# A minibinder against a histidine-rich helix

A histidine, one of several clustered on a helix, sits at the center of this site on the hemerythrin-like domain-containing protein from Bacillales. The binder facing it is a helical protein of 77 residues. All structures and outcomes here come from computation, not from measurements of binding.

Target: MKRHESLYPLSHHHHHALVIALKLKQAGTEKSKLSPDDIKIEAQHFWRNGGQKHFREEEEILLPAYAQFVSIDDQPAIAKMLLEHVKIRSLMEVIRNASLEELNQLGTLLANHVREEERVIFPMIEEALPEEKIKELAGYLRVNN

Starting binder: MTEKSYRYYEKAVLMTLQESPDDMLEEADDMESFFSDKDLRDIVEVAEDLAETKFKNDPKKRALAKEFIKRIRRMLQ

Backbone model:
Amino acid sequence: MKRHESLYPLSHHHHHALVIALKLKQAGTEKSKLSPDDIKIEAQHFWRNGGQKHFREEEEILLPAYAQFVSIDDQPAIAKMLLEHVKIRSLMEVIRNASLEELNQLGTLLANHVREEERVIFPMIEEALPEEKIKELAGYLRVNN
Amino acid sequence: MTEKSYRYYEKAVLMTLQESPDDMLEEADDMESFFSDKDLRDIVEVAEDLAETKFKNDPKKRALAKEFIKRIRRMLQ
Repeated sequence: MKRHESLYPLSHHHHHALVIALKLKQAGTEKSKLSPDDIKIEAQHFWRNGGQKHFREEEEILLPAYAQFVSIDDQPAIAKMLLEHVKIRSLMEVIRNASLEELNQLGTLLANHVREEERVIFPMIEEALPEEKIKELAGYLRVNN
Repeated sequence: MTEKSYRYYEKAVLMTLQESPDDMLEEADDMESFFSDKDLRDIVEVAEDLAETKFKNDPKKRALAKEFIKRIRRMLQ
């Protein structure tokens, strides 16, 4: 199934996020080609130059539009998504001081989060939103990676 | 293809191919949810160019690029 055209900016950025997540998951291991400090720098750059805007667009534009057409009060997937946003934001805020274990945990969290959005949540939203409404979002979902 | 578009797709290809072969192949299987058919065709074009330029003397990277291209082309069919 193809992604709705209005959501491709977010999905393009998800690909970049998975690359960052893999580097974080491998931090401090023999598989890593980067030092932990270099990984922190790359992850922080990713976060400041796209990641924050990505989460803001999901929280302030995408999910509120979805909520206009379905009740989200009893959707565990949405509650989990938003909790994961808080956890990722928290770790990114202090990433310069993160331990190797925290970097590895962030990588796993970010990868799982992105895949749940791509495989479960975005399809749910595409199914629920009328075509006219989801086309309208294209003017607001403009994250660049 | 414009230079800006080439650099955008080049970044996507290089990020995907810089990881282990197993991780790269797993990522390739998800590409059609991340990218439109037009994006995927441009990604293939850039990956083909990199195989003959940046990876010309890197047999491991050339082989990975060719397998990546093969998988993306199957998605386009």

That histidine is target H15. Each variant is compared with the parent sequence, meaning the best design so far, and its substitutions are carried forward only where stated.

## Around the target's histidines

K11→H replaces a lysine on binder helix 1 that only grazes target H16. Predicted affinity is about the same. The histidine makes equally little contact, suggesting a peripheral position.

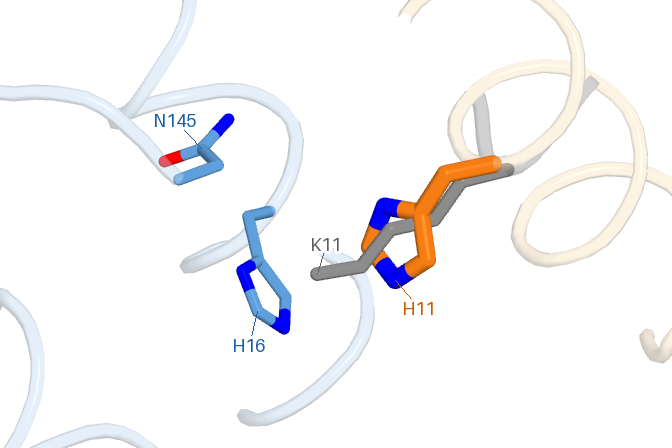
K11→H near target H16 and N145, with the old side chain gray, the new one orange and target residues blue. In every panel, a dashed line is a polar contact in that particular model; the description keeps to bonds found in a majority of the models.

D39→L replaces a helix 3 aspartate that hydrogen-bonds to target H12. The variant is predicted to bind far worse, and no reliable bound arrangement emerges. Leucine's side chain cannot form hydrogen bonds, which probably matters here.

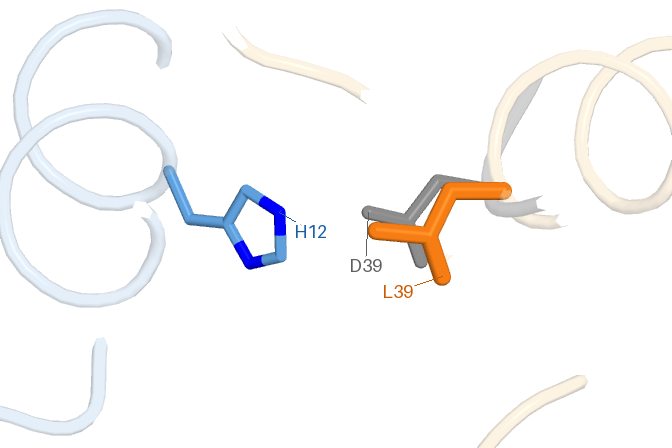
D39→L beside target H12, with the variant overlaid on the parent's pose.

D39→E lengthens that same partner of target H12 by one methylene. The calculation favors it, and E39 enters the parent sequence. The hydrogen bond persists, perhaps with better geometry from the longer reach.

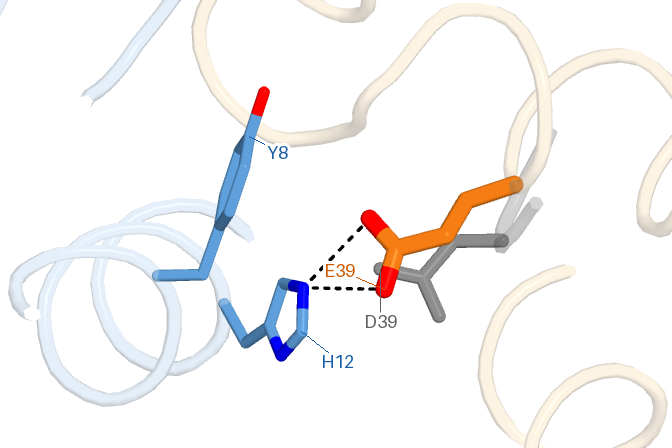
D39→E with target Y8 and H12.

F34→Q + D37→E changes a helix 2 ring lying against target S11, H14, H15, L18 and E118, and a helix 3 aspartate paired with target K2. Predicted affinity is much lower. The complex cannot be modelled with confidence, and neither substitution can be blamed individually.

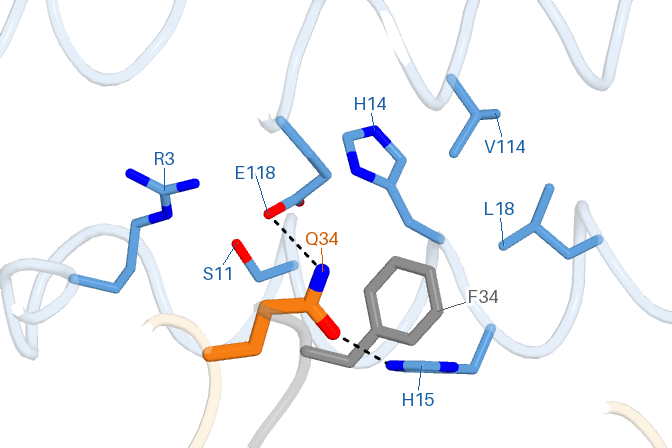
F34→Q among target S11, H14, H15, L18 and E118.

F34→N puts a short amide in place of the ring, in that same pocket beside target H15. This variant is predicted to bind worse. N34 hydrogen-bonds to target H15 and E118, but the binder shifts, losing links that include D30 to target R115 and S33 to target E118. Satisfying so short a side chain may pull its neighbors out of position.

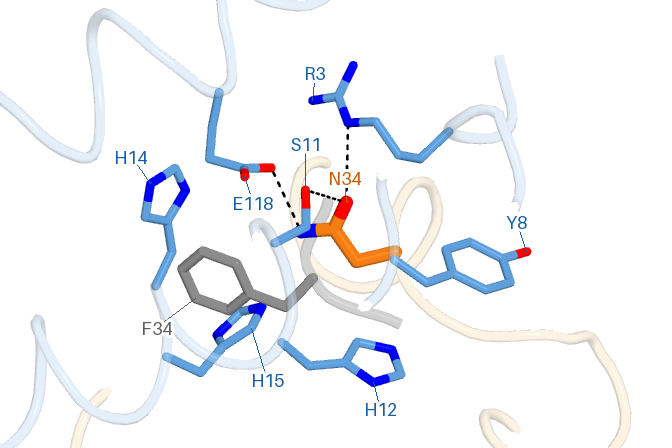
F34→N with target S11, H12, H15 and E118.

## The nonpolar patch and the charged flank

E19→F alters a binder loop glutamate that only brushes target L22 and K33. Predicted affinity is much higher, and F19 joins the parent sequence. The ring rests on target V19, L22 and K23. Binder Q18 gains a hydrogen bond to target K23, while binder E27 trades its salt bridge with target R115 for contact with target L18 and L22. Burial of nonpolar surface, which glutamate covers poorly, is the likely benefit.

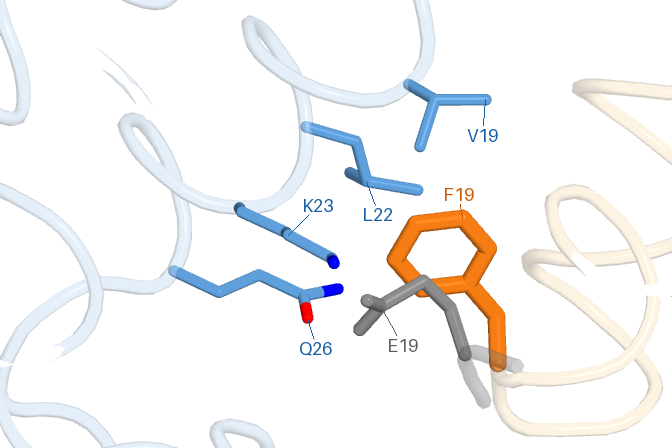
E19→F with target V19, L22, K23 and Q26.

S33→R + E39→Q changes the helix 2 serine hydrogen-bonded to target E118 and the glutamate bonded to target H12. The calculation strongly disfavors the pair. Q39 keeps its bond, but R33 loses the serine's and lies against target R119. Repulsion between these positive charges may contribute.

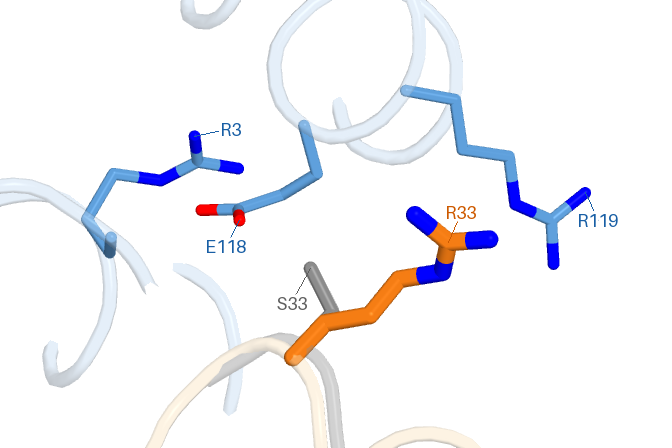
S33→R with target R3, E118 and R119.

## The center of the site and its borders

F35→Y + V46→L modifies a loop ring resting on target H12 and H15, plus a helix 3 valine without consistent target contact. The variant is predicted to bind far worse. Y35 keeps the packing and adds a hydrogen bond to target H15, while binder D23 loses contact with target L22. Either the hydroxyl or altered packing within the binder could be responsible.

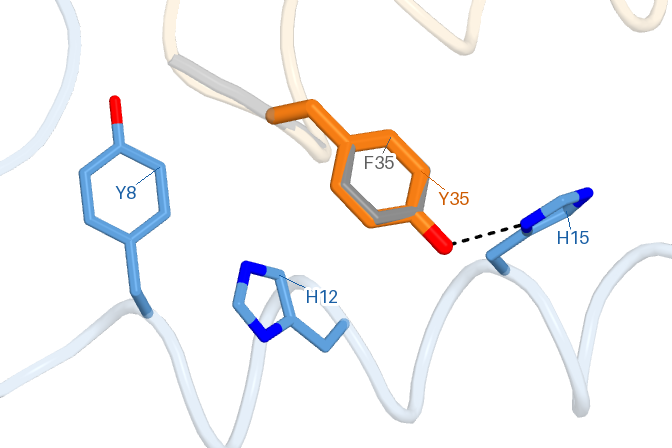
F35→Y with target Y8, H12 and H15.

Y8→M + M15→Q acts on helix 1, where the tyrosine skims target H12 and N144 and the methionine covers target H16 and V19. Predicted affinity hardly moves. M8 leans on target H12, and Q15 retains the methionine's contacts while hydrogen-bonding to target H16. Glutamine's similar length may let it stand in.

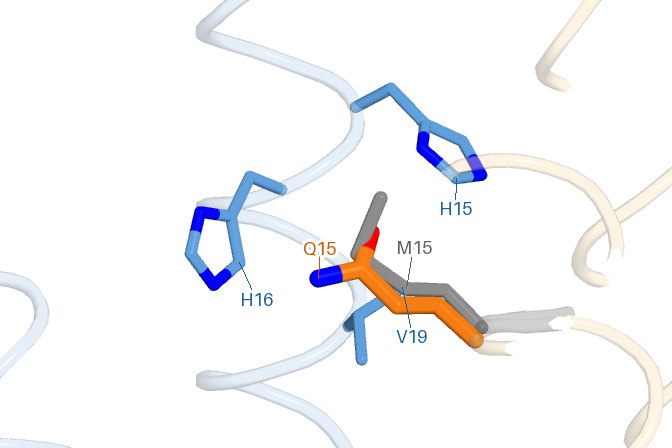
M15→Q with target H15, H16 and V19.

S33→R, now alone, replaces the hydroxyl bonded to target E118. Predicted affinity is lower. Arginine again gives up that bond and approaches target R119, both plausible costs. The milder drop suggests that E39→Q adds to the penalty in the earlier pair.

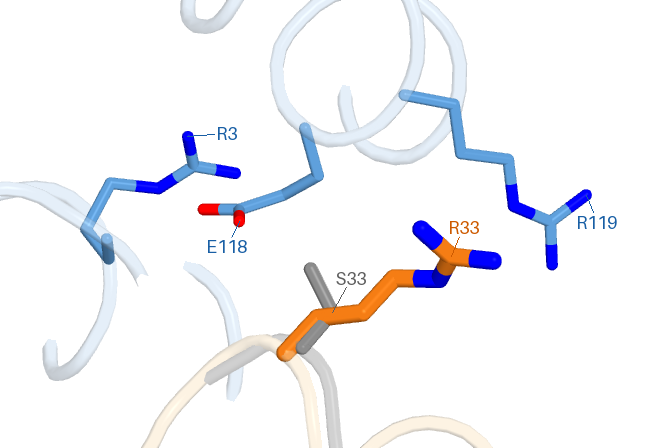
S33→R beside target R3, E118 and R119.

F34→E puts an acid where the ring now touches target S11, H14, H15, L18, V114 and E118. The calculation rates it about level with the parent sequence. E34 touches only target S11 and H15, but a hydrogen bond to that histidine may offset the lost packing.

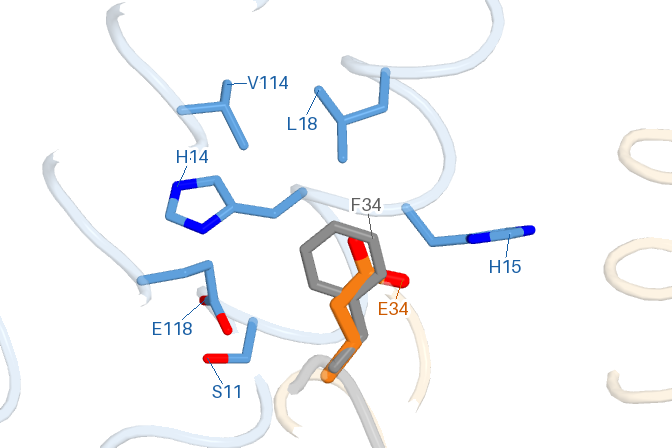
F34→E among target S11, H14, H15, L18, V114 and E118.

Y8→Q replaces the binder tyrosine that lightly contacts target H12 and N144. Predicted binding is essentially unchanged. Glutamine hydrogen-bonds to target H12, perhaps gaining little over bonding to water.

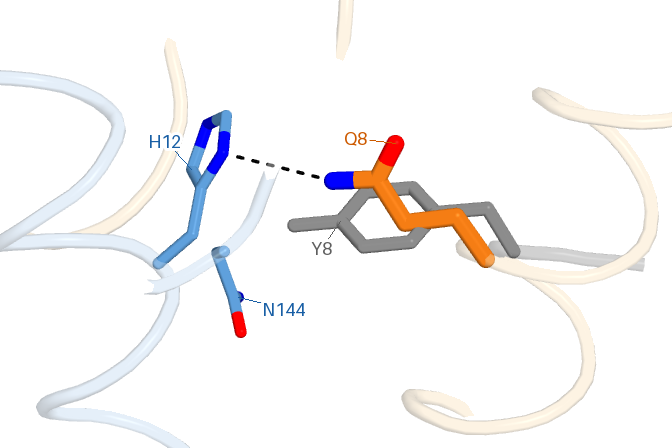
Y8→Q with target H12 and N144.

S33→K exchanges the serine bonded to target E118 for a long, positive side chain. This is strongly disfavored by the calculation. The lysine touches target E118 without forming a salt bridge or hydrogen bond, and binder F34 loses contact with target V114. An acidic neighbor apparently does not suffice to accommodate a cation when target arginines are also nearby.

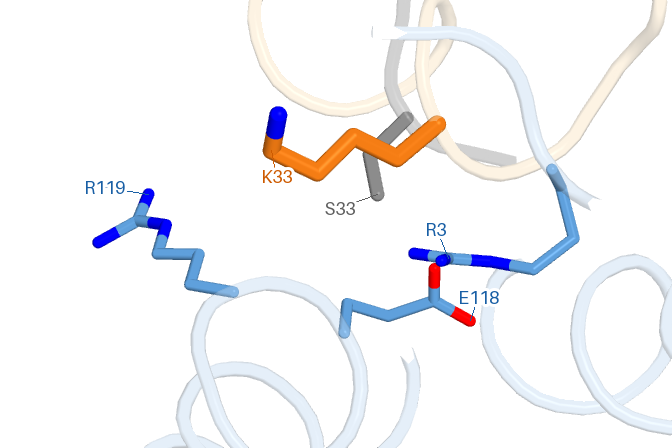
S33→K with target R3, E118 and R119.

## Along binder helices 1 and 2

Q18→W + D30→E replaces a glutamine hydrogen-bonded to target K23 and, through the backbone, target K33, along with an aspartate that touches target L18 and pairs with target R115 and R119. Predicted affinity falls sharply. W18 lies against target K23, K33 and L34, keeping only the backbone bond. E30 retains the salt bridges but leaves target L18. Either loss could matter, and the pair does not separate them.

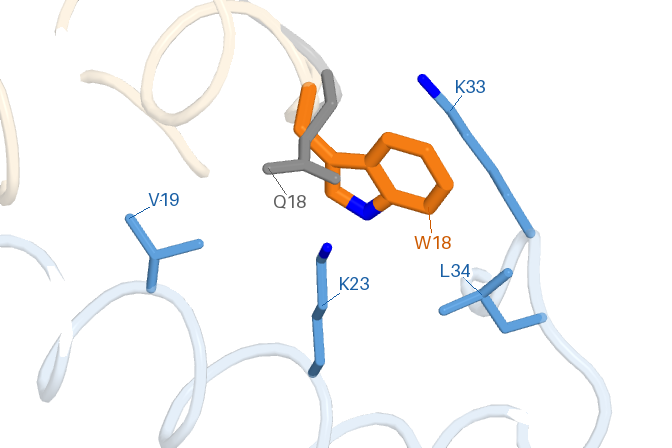
Q18→W with target V19, K23, K33 and L34.

E27→W enlarges a helix 2 residue lying against target L18 and L22. The variant is predicted to bind much worse. Tryptophan keeps those contacts and reaches target V19, while binder S33 gains a hydrogen bond to target R3. The contacts do not explain the result, though the ring may be too bulky.

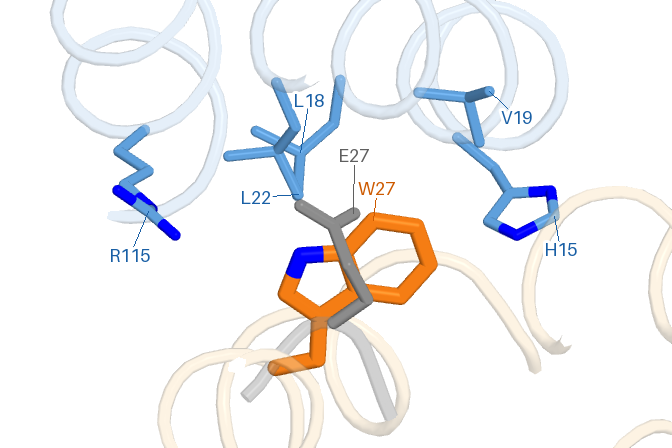
E27→W with target L18, V19, L22 and R115.

F34→Q + F68→M replaces the ring in the pocket beside target H15 and a helix 4 ring with no lasting target contact. Predicted affinity stays about level. Q34 touches target S11 and H15, and binder A12 gains a backbone hydrogen bond to that histidine, possibly compensating for reduced packing. This casts suspicion on D37→E in the earlier pairing, although the parent sequence has since changed.

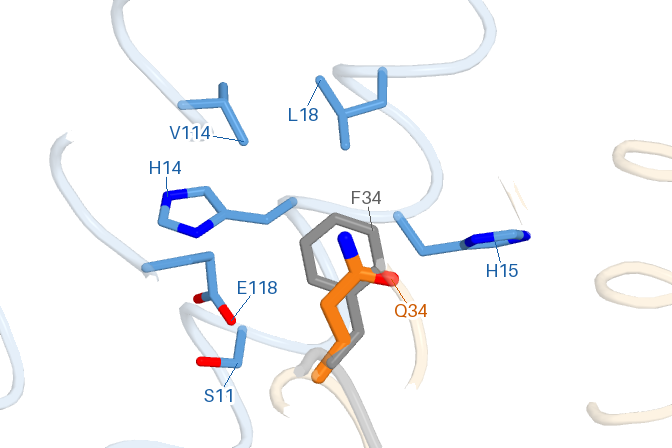
F34→Q with target S11, H14, H15, L18, V114 and E118.

Y8→T shortens the binder side chain at the fringe of target H12 and N144. The calculation shows no clear preference. Threonine makes no persistent target contact, so this position probably contributes little.

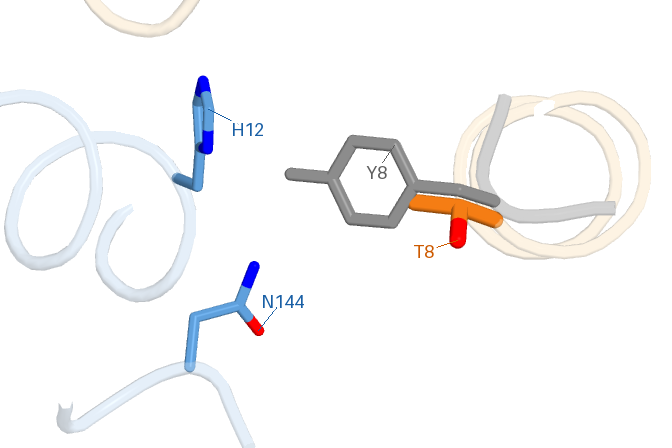
Y8→T near target H12 and N144.

E27→L + F34→Q changes the glutamate over target L18 and L22 and the ring beside target H15. The variant is predicted to bind better, and both substitutions are kept. L27 covers the same leucines, and Q34 touches target S11 and H15. Binder A12 again bonds to target H15, and binder E26 gains a salt bridge with target R115. Since F34→Q + F68→M is neutral, matching leucine to a nonpolar surface is the likelier source of the gain, but no variant isolates it.

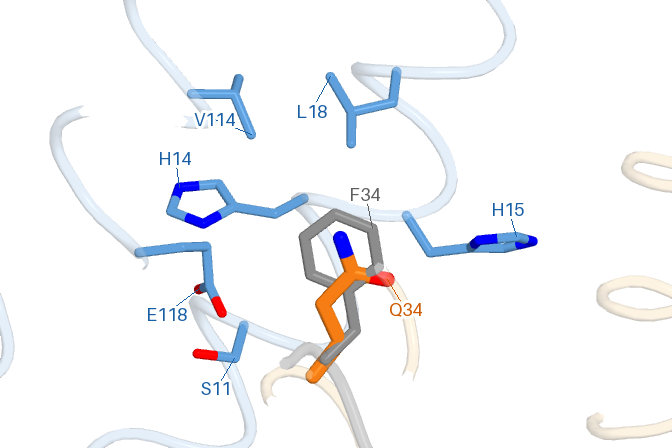
F34→Q amid target S11, H14, H15, L18, V114 and E118.

## What this target wants from a binder

The best design overall carries E19→F + E27→L + F34→Q + D39→E and is predicted to bind far better than the start.

Final binder: MTEKSYRYYEKAVLMTLQFSPDDMLELADDMESQFSDKELRDIVEVAEDLAETKFKNDPKKRALAKEFIKRIRRMLQ

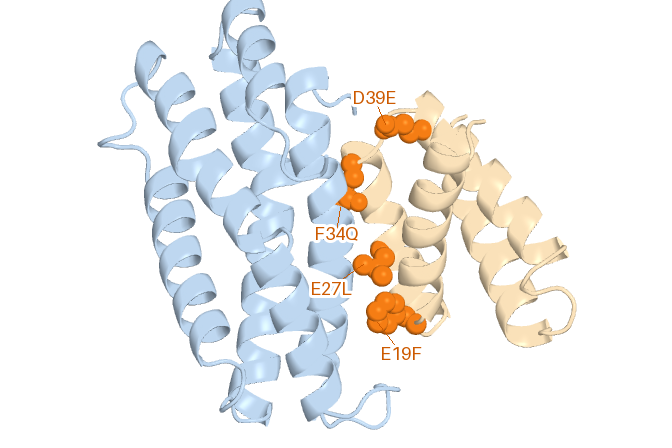
The final complex, with the target pale blue, the binder pale orange and side chains that differ from the start as orange spheres.

The predictions favor nonpolar cover for target L18, V19 and L22, most clearly phenylalanine at binder position 19 and probably leucine at 27. Around this patch they favor specific polar partners: glutamate at 39 for target H12, and serine at 33 for target E118. Binder Q18, D30, F35 and D37 seem worth keeping, though the evidence comes only from paired substitutions.

Binder positions 8 and 11 appear permissive, and 15 accepts glutamine in the pair tested. With F19 present, position 34 accommodates phenylalanine, glutamate or glutamine against target H15.

The predictions disfavor leucine at binder position 39, arginine or lysine at 33, tryptophan at 27 and, in the parent sequence tested, asparagine at 34. They reward side chains whose size and charge suit their neighbors more reliably than side chains that simply add contacts.